# Interface mutations in an antibody Fv modelled against GcvH

Target, glycine cleavage system protein GcvH from an unclassified Caballeronia: MDFPQELRYTASHEWIRVEPDGIAAIGLTSHAGEALGDIVFVELPNVGADVTAGLACALVESVKAASDIYAPLTGKVTAINETVKNSPDTMMEAPYENWLFKISFDGEQQLAPLLSADDYAHGLE

Starting Fv: VH: QVQLQQSGPEDVKPGASVKISCKASGYSITSDIHLWNWVKQSPGKGLEWLAHIFLFTQPIYNPSLKSRATLTVDKSSSTVYLELRSLTSEDSSVYYCAREVIPNFTNIEQYWGQGTTVTVSS VL: DIVMTQTPSSLPVSLGDQASISCRSSQSLQNSIIKSQLEWYLQKPGQSPKLLIYKASNRLSGVPDRFSGSGSGTDFTLKISRVEAEDLGIYYCFQRFSVPLTFGAGTKLELK

Antibody residues carry the prefix H: (heavy) or L: (light) and are numbered sequentially along each chain; unprefixed residues belong to the target. The site centres on the Thr52–Ala58 segment and Tyr70. On one side, CDR-H1 and CDR-H2 reach His13 and the C-terminal region. On the other, the light chain meets Glu43–Pro45 and Asp68.

All structures and binding effects are model predictions, and experiments might show otherwise. Each mutant is built on and compared with the reference, the best design up to that point.

## The Tyr70 surface and the light-chain patch

The mutant H:F54D + L:I33V + L:I34V ranks about level with the starting design, which remains the reference. H:Phe54 lies against Gly54 and Tyr70, whereas the short, charged aspartate finds no stable partner, and H:His52 loses its hydrogen bond to the Ala53 backbone. In CDR-L1, L:Val33 keeps the Glu43–Pro45 contacts and picks up Ala58, which L:Val34 releases. The contacts do not explain why the heavy-chain losses carry no net cost.

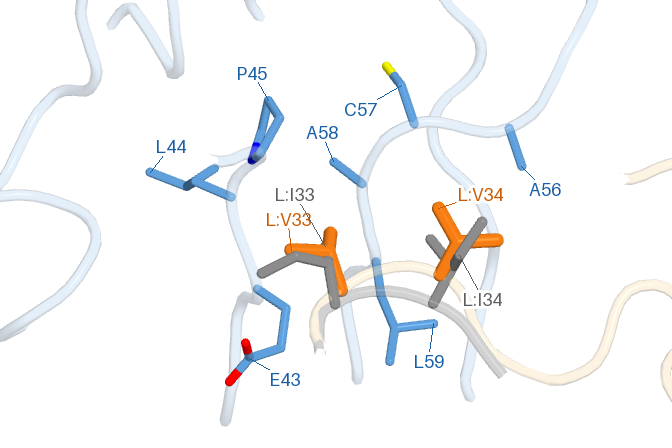
L:I33V and L:I34V beside Glu43–Pro45 and Ala56–Leu59, with old side chains in gray, new ones in orange and target residues in blue. Each close-up shows one of several predicted models, with close polar atoms joined by dashes; only those that persist from model to model count as bonds in the text.

H:F54M outperforms the starting design in silico and becomes the reference. Methionine covers Gly54 and Tyr70, as phenylalanine does. Nearby, H:Phe56 gains Ala11 and H:Thr57 gains Pro72, while H:Gln58 no longer rests on Gln109. A flexible nonpolar chain may let CDR-H2 settle more closely than a rigid ring allows.

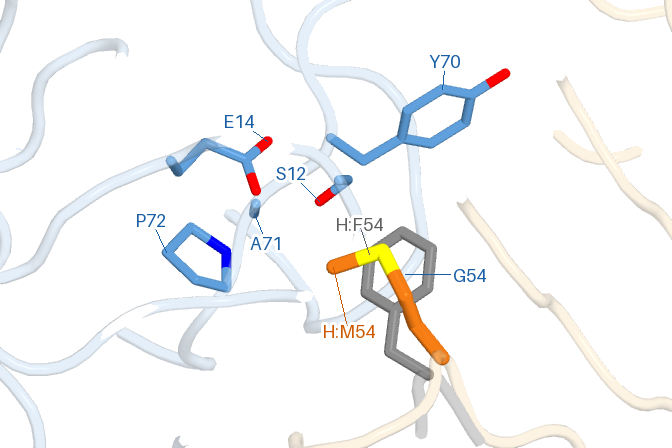
H:F54M with Gly54, Tyr70, Ala71 and Pro72.

H:T30V + L:I33K + L:V99G ranks worse and is set aside. L:Lys33 forms a salt bridge with Glu43 and reaches Asn46, but it gives up the isoleucine's packing on Pro45 and Ala58 and approaches the like-charged Lys85. L:Ile34 also loses Ala56. The other two mutations reduce contacts that are already marginal. Repulsion and poorer packing could outweigh the new ion pair, although no mutation is tested alone.

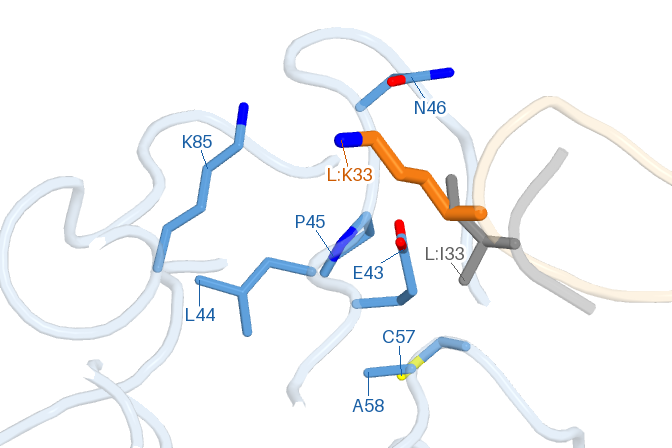
L:I33K among Glu43–Asn46, Ala58 and Lys85.

With H:M54I + H:I102T + L:I33L, the design underperforms severely and is discarded. No reliable binding mode emerges, so new contacts cannot be assigned. In the reference, H:Met54 and H:Ile102 of CDR-H3 both lean on Tyr70, and L:Ile33 covers Glu43–Pro45 and Ala58. Disturbing two supports of one aromatic ring is a possible cause.

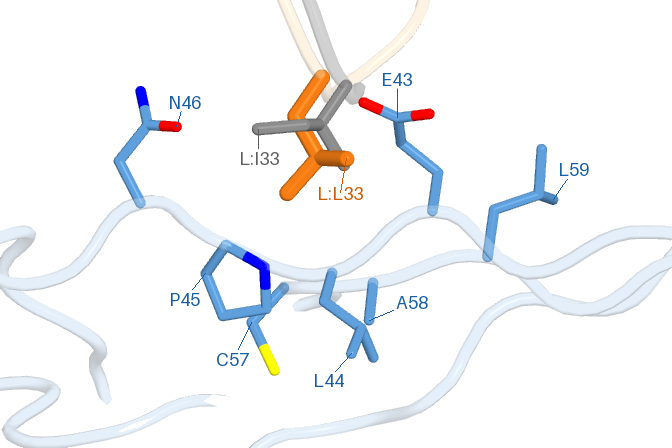
L:I33L near Glu43–Asn46 and Cys57–Leu59.

## The heavy-chain rim

H:Q58Y leaves the ranking essentially unchanged and is not retained. The tyrosine spans Gln109 and Gln110, where the glutamine of the reference touches only Gln110. Broader coverage of these polar helix residues brings no evident benefit by itself.

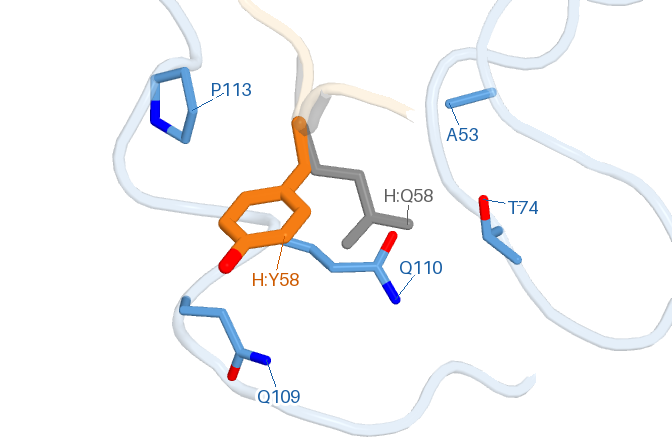
H:Q58Y facing Gln109, Gln110 and Pro113.

H:T57E is predicted to weaken binding greatly and is dropped. Glutamate preserves the threonine's contact with Pro72, and H:Gln58 regains Gln109, but the new carboxylate sits close to Glu14. Repulsion between the two acids is a likely contributor.

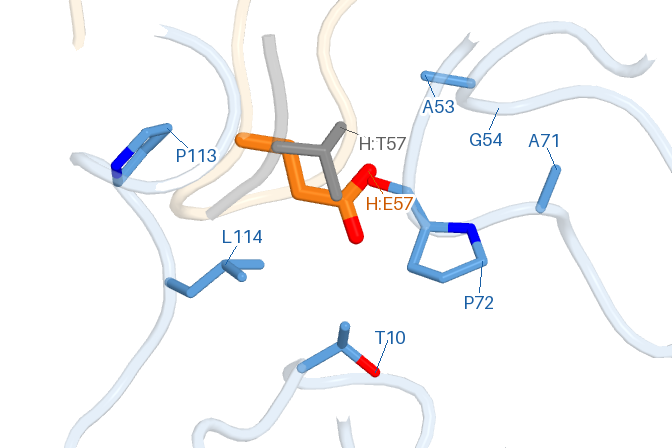
H:T57E beside Ala71, Pro72, Pro113 and Leu114.

For H:T30L, the prediction shows no clear difference, and the reference stands. Leucine merely grazes Ala11 and Gly123, just as threonine does, while H:Ile60 loses Ala53. This CDR-H1 position appears too peripheral to profit from a larger hydrophobic group.

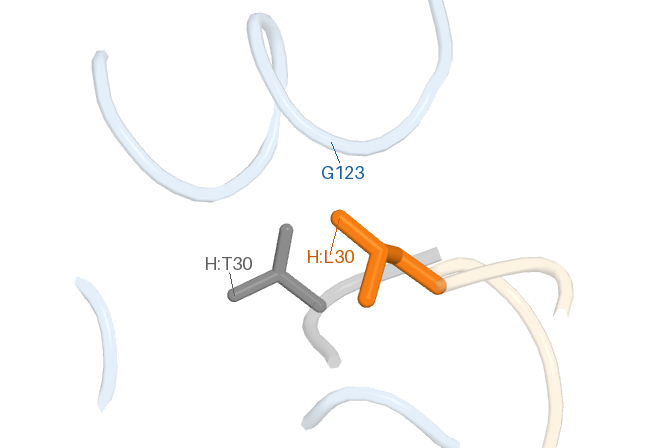
H:T30L near Gly123.

H:I29V + H:Q58Y + H:I60T comes out ahead in the prediction, and all three mutations enter the reference. H:Tyr58 again spans Gln109 and Gln110. H:Thr60 keeps Thr52 but releases Ala53, H:His52 stops packing on Gly54, and neither residue at H:29 holds a stable target contact. Since H:Q58Y alone is neutral, the gain presumably involves the other mutations or their combination with it. The contacts offer no clear explanation.

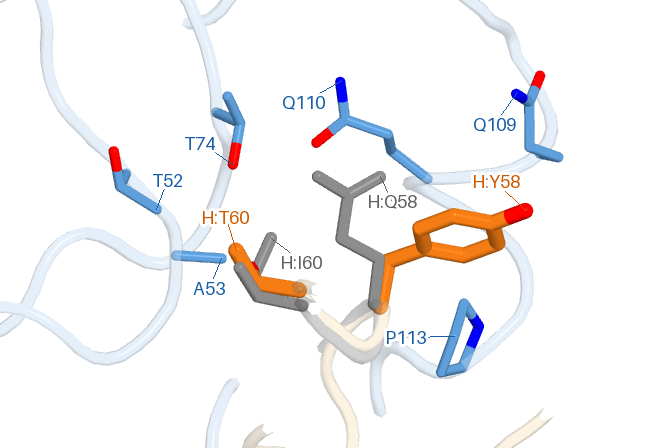
H:Q58Y and H:I60T with Thr52, Ala53, Gln109 and Gln110.

## Contacts around the central surface

H:D32E + H:F56I + L:I34N is inferior by the score and is not kept. H:Glu32 loses the aspartate's faint contact with Ala11, and H:Ile56 retains Leu115 but not Ala11. L:Asn34 leaves the Ala56–Ala58 patch and only brushes Asn46. CDR-L1 forms new hydrogen bonds, from L:Asn31 to the Ala56 backbone and between the backbones of L:Ser32 and Asn46, and L:Ser32 replaces L:Ile33 on Pro45. Meanwhile, H:Thr57 and H:Thr60 lose Pro72 and Thr52. The added polar contacts seem not to repay the lost packing.

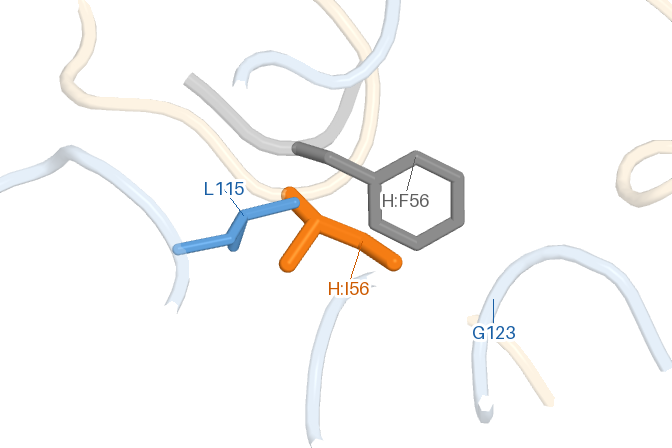
H:F56I near Leu115 and Gly123, with the old binder superimposed on the new pose.

H:Y58M neither gains nor loses appreciably, so tyrosine stays. Methionine maintains the contacts with Gln109 and Gln110 and adds Pro113. With glutamine, tyrosine and methionine performing similarly in single substitutions, this position seems permissive.

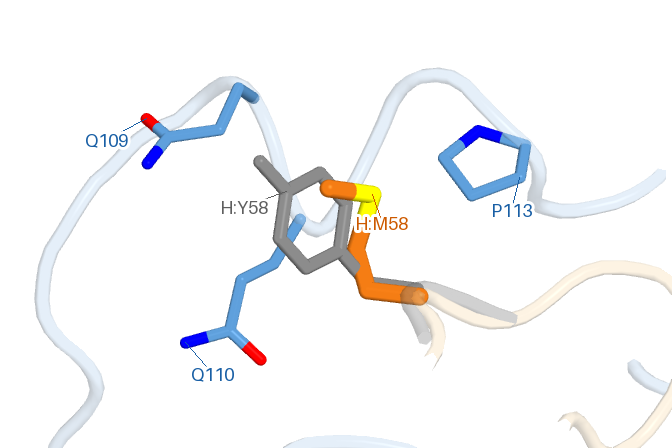
H:Y58M against Gln109, Gln110 and Pro113.

The combination H:M54L + L:K55Y + L:R96V ranks far worse and is rejected. The model cannot place this mutant with confidence. The mutations alter the side chain on Gly54 and Tyr70, remove the charge that pairs L:Lys55 with Asp68, and replace a CDR-L3 arginine that skims Leu55. Losing the salt bridge may matter, but its effect cannot be separated from the others.

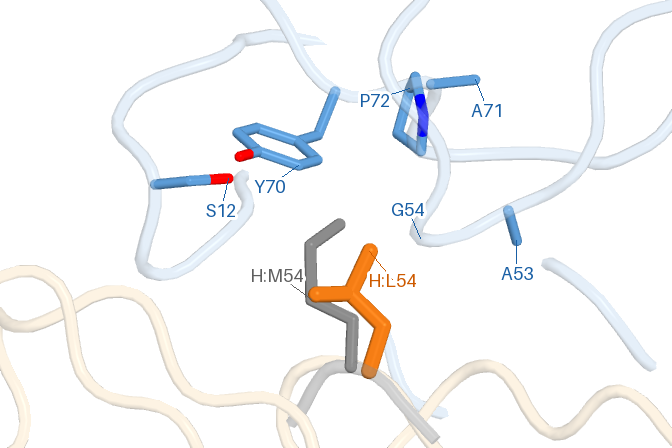
H:M54L near Gly54 and Tyr70, with the mutant superimposed on the pose of the reference.

H:T60Y comes out behind in the prediction, and threonine is kept. Both residues contact Thr52, so the much larger ring gains no new partner. Its bulk may fit this spot poorly, though the contacts do not establish that.

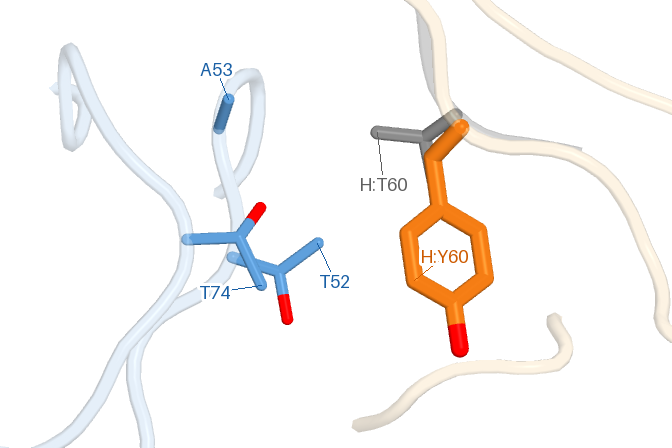
H:T60Y with Thr52, Ala53 and Thr74.

H:F105M scores on a par with the reference and is not adopted. In the current reference, this CDR-H3 phenylalanine rests on Leu36 and Ser67. Methionine exchanges Leu36 for His13, keeps Ser67 and adds a hydrogen bond to it through its own backbone. These gains and losses may roughly cancel.

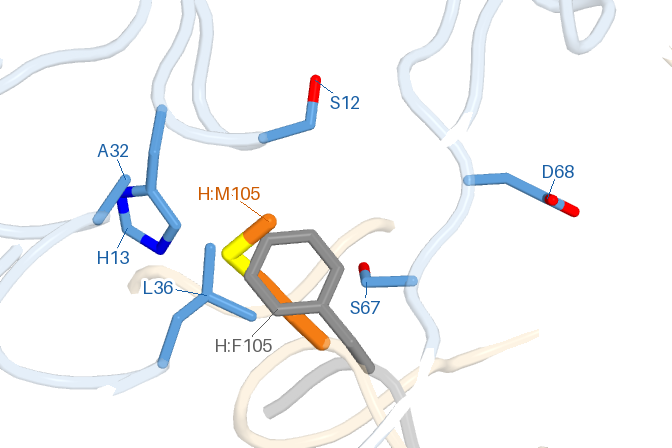
H:F105M among His13, Ala32, Leu36 and Ser67.

H:T60D underperforms in silico and is likewise left out. Aspartate only skirts Thr52, Ala53 and Thr74, in place of the threonine's packing on Thr52. H:Thr57 also loses Pro72, and H:Ile102 loses Tyr70. A carboxylate is costly to desolvate and has no positive partner among these residues, which may loosen the heavy chain more widely.

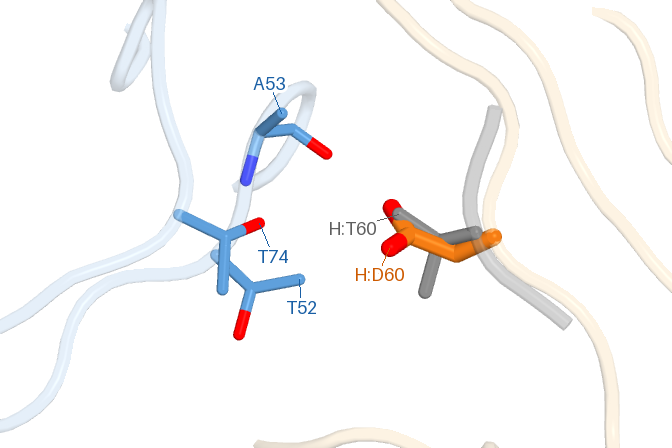
H:T60D with Thr52, Ala53 and Thr74.

## CDR-H1 and CDR-L1

H:L35I is predicted to strengthen binding and gives the new reference. Leucine makes only glancing contact with Gly54, whereas isoleucine packs against Tyr70. Along the same loop, H:Ser31 gains a backbone hydrogen bond to His13, a hydrogen bond to the Gly123 backbone and contact with Leu124. The β-branched isomer seems both to meet the ring better and to help position CDR-H1.

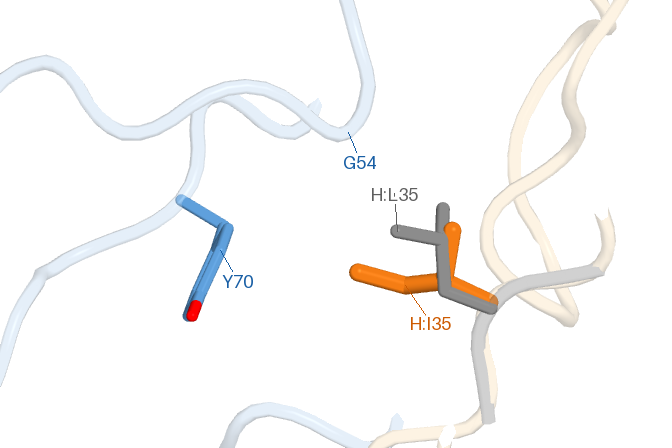
H:L35I beside Gly54 and Tyr70.

H:I33A + H:T57E + L:I34V falls far behind in the prediction and is not carried forward. H:Ala33 touches Ala11 and Ser12 but lacks the isoleucine's contact with Tyr70. H:Glu57 leaves Pro72 and lies loosely near Ala112 and Pro113, and L:Val34 loses Ala58. H:Ser31 gives up its His13 hydrogen bond and Leu124 contact, and H:Phe56 gives up Ala11. H:T57E is suspect given its earlier result, although the approach to Glu14 is not seen here. Uncovering Tyr70 may also contribute.

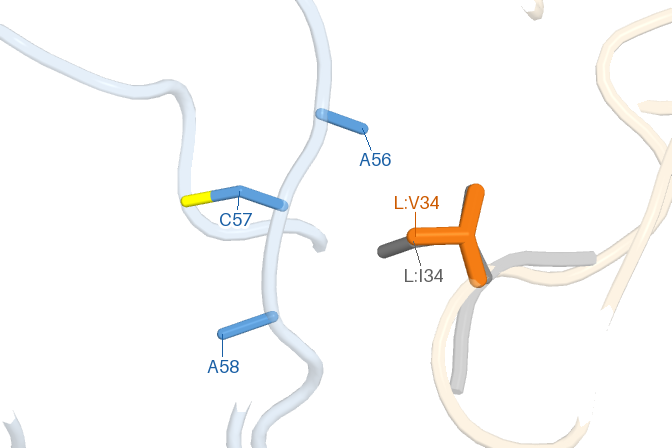
L:I34V against Ala56, Cys57 and Ala58.

L:I34V alone ranks about the same as the reference, which is retained. Valine holds Ala56 and Cys57 without reaching Ala58, and H:Ser31 loses its hydrogen bond to Gly123. This tolerance suggests that the preceding mutant's large deficit arises mainly from its heavy-chain mutations.

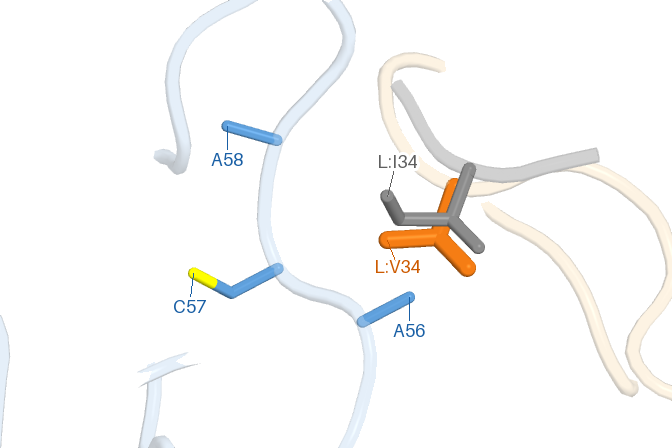
L:I34V as a single mutation, with Ala56, Cys57 and Ala58.

## The resulting interface

The best design carries H:I29V + H:L35I + H:F54M + H:Q58Y + H:I60T with the original light chain. It ranks far better than the starting Fv, and its interface is predicted with confidence.

Final Fv: VH: QVQLQQSGPEDVKPGASVKISCKASGYSVTSDIHIWNWVKQSPGKGLEWLAHIMLFTYPTYNPSLKSRATLTVDKSSSTVYLELRSLTSEDSSVYYCAREVIPNFTNIEQYWGQGTTVTVSS VL: DIVMTQTPSSLPVSLGDQASISCRSSQSLQNSIIKSQLEWYLQKPGQSPKLLIYKASNRLSGVPDRFSGSGSGTDFTLKISRVEAEDLGIYYCFQRFSVPLTFGAGTKLELK

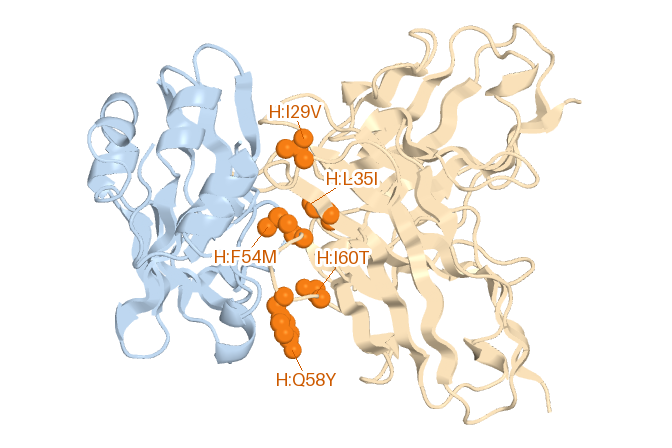
The final complex, with the target in pale blue, the binder in pale orange and side chains that differ from the start as orange spheres.

The predictions favor nonpolar packing around Tyr70, supplied by H:Ile33, H:Ile35, H:Met54 and H:Ile102. Shape matters here: methionine outperforms phenylalanine at H:54, and isoleucine outperforms leucine at H:35. Isoleucine and leucine at H:54 occur only in poorly ranked triple mutants, so their individual effects remain unknown.

Beside this core, the predictions favor compact, uncharged residues, with threonine at H:57 on Pro72 and at H:60 on Thr52. H:Phe56 covers Ala11 and Leu115, and a large hydrophobic residue, phenylalanine or methionine, suits H:105 near Ser67. CDR-L1 appears to prefer aliphatic side chains over Glu43–Pro45 and Ala56–Ala58, with valine tolerated at L:34. The modelled polar anchors are H:Ser31 with His13 and Gly123, H:His52 with the Ala53 backbone, and L:Lys55 with Asp68, though none is tested in isolation. H:30 and H:58 tolerate the single substitutions tried.

The predictions argue most clearly against glutamate at H:57, and also against aspartate or tyrosine at H:60. With less certainty, they disfavor shrinking the isoleucines on Tyr70, removing the charge at L:55, or trading the hydrophobic packing of CDR-L1 for polar contacts.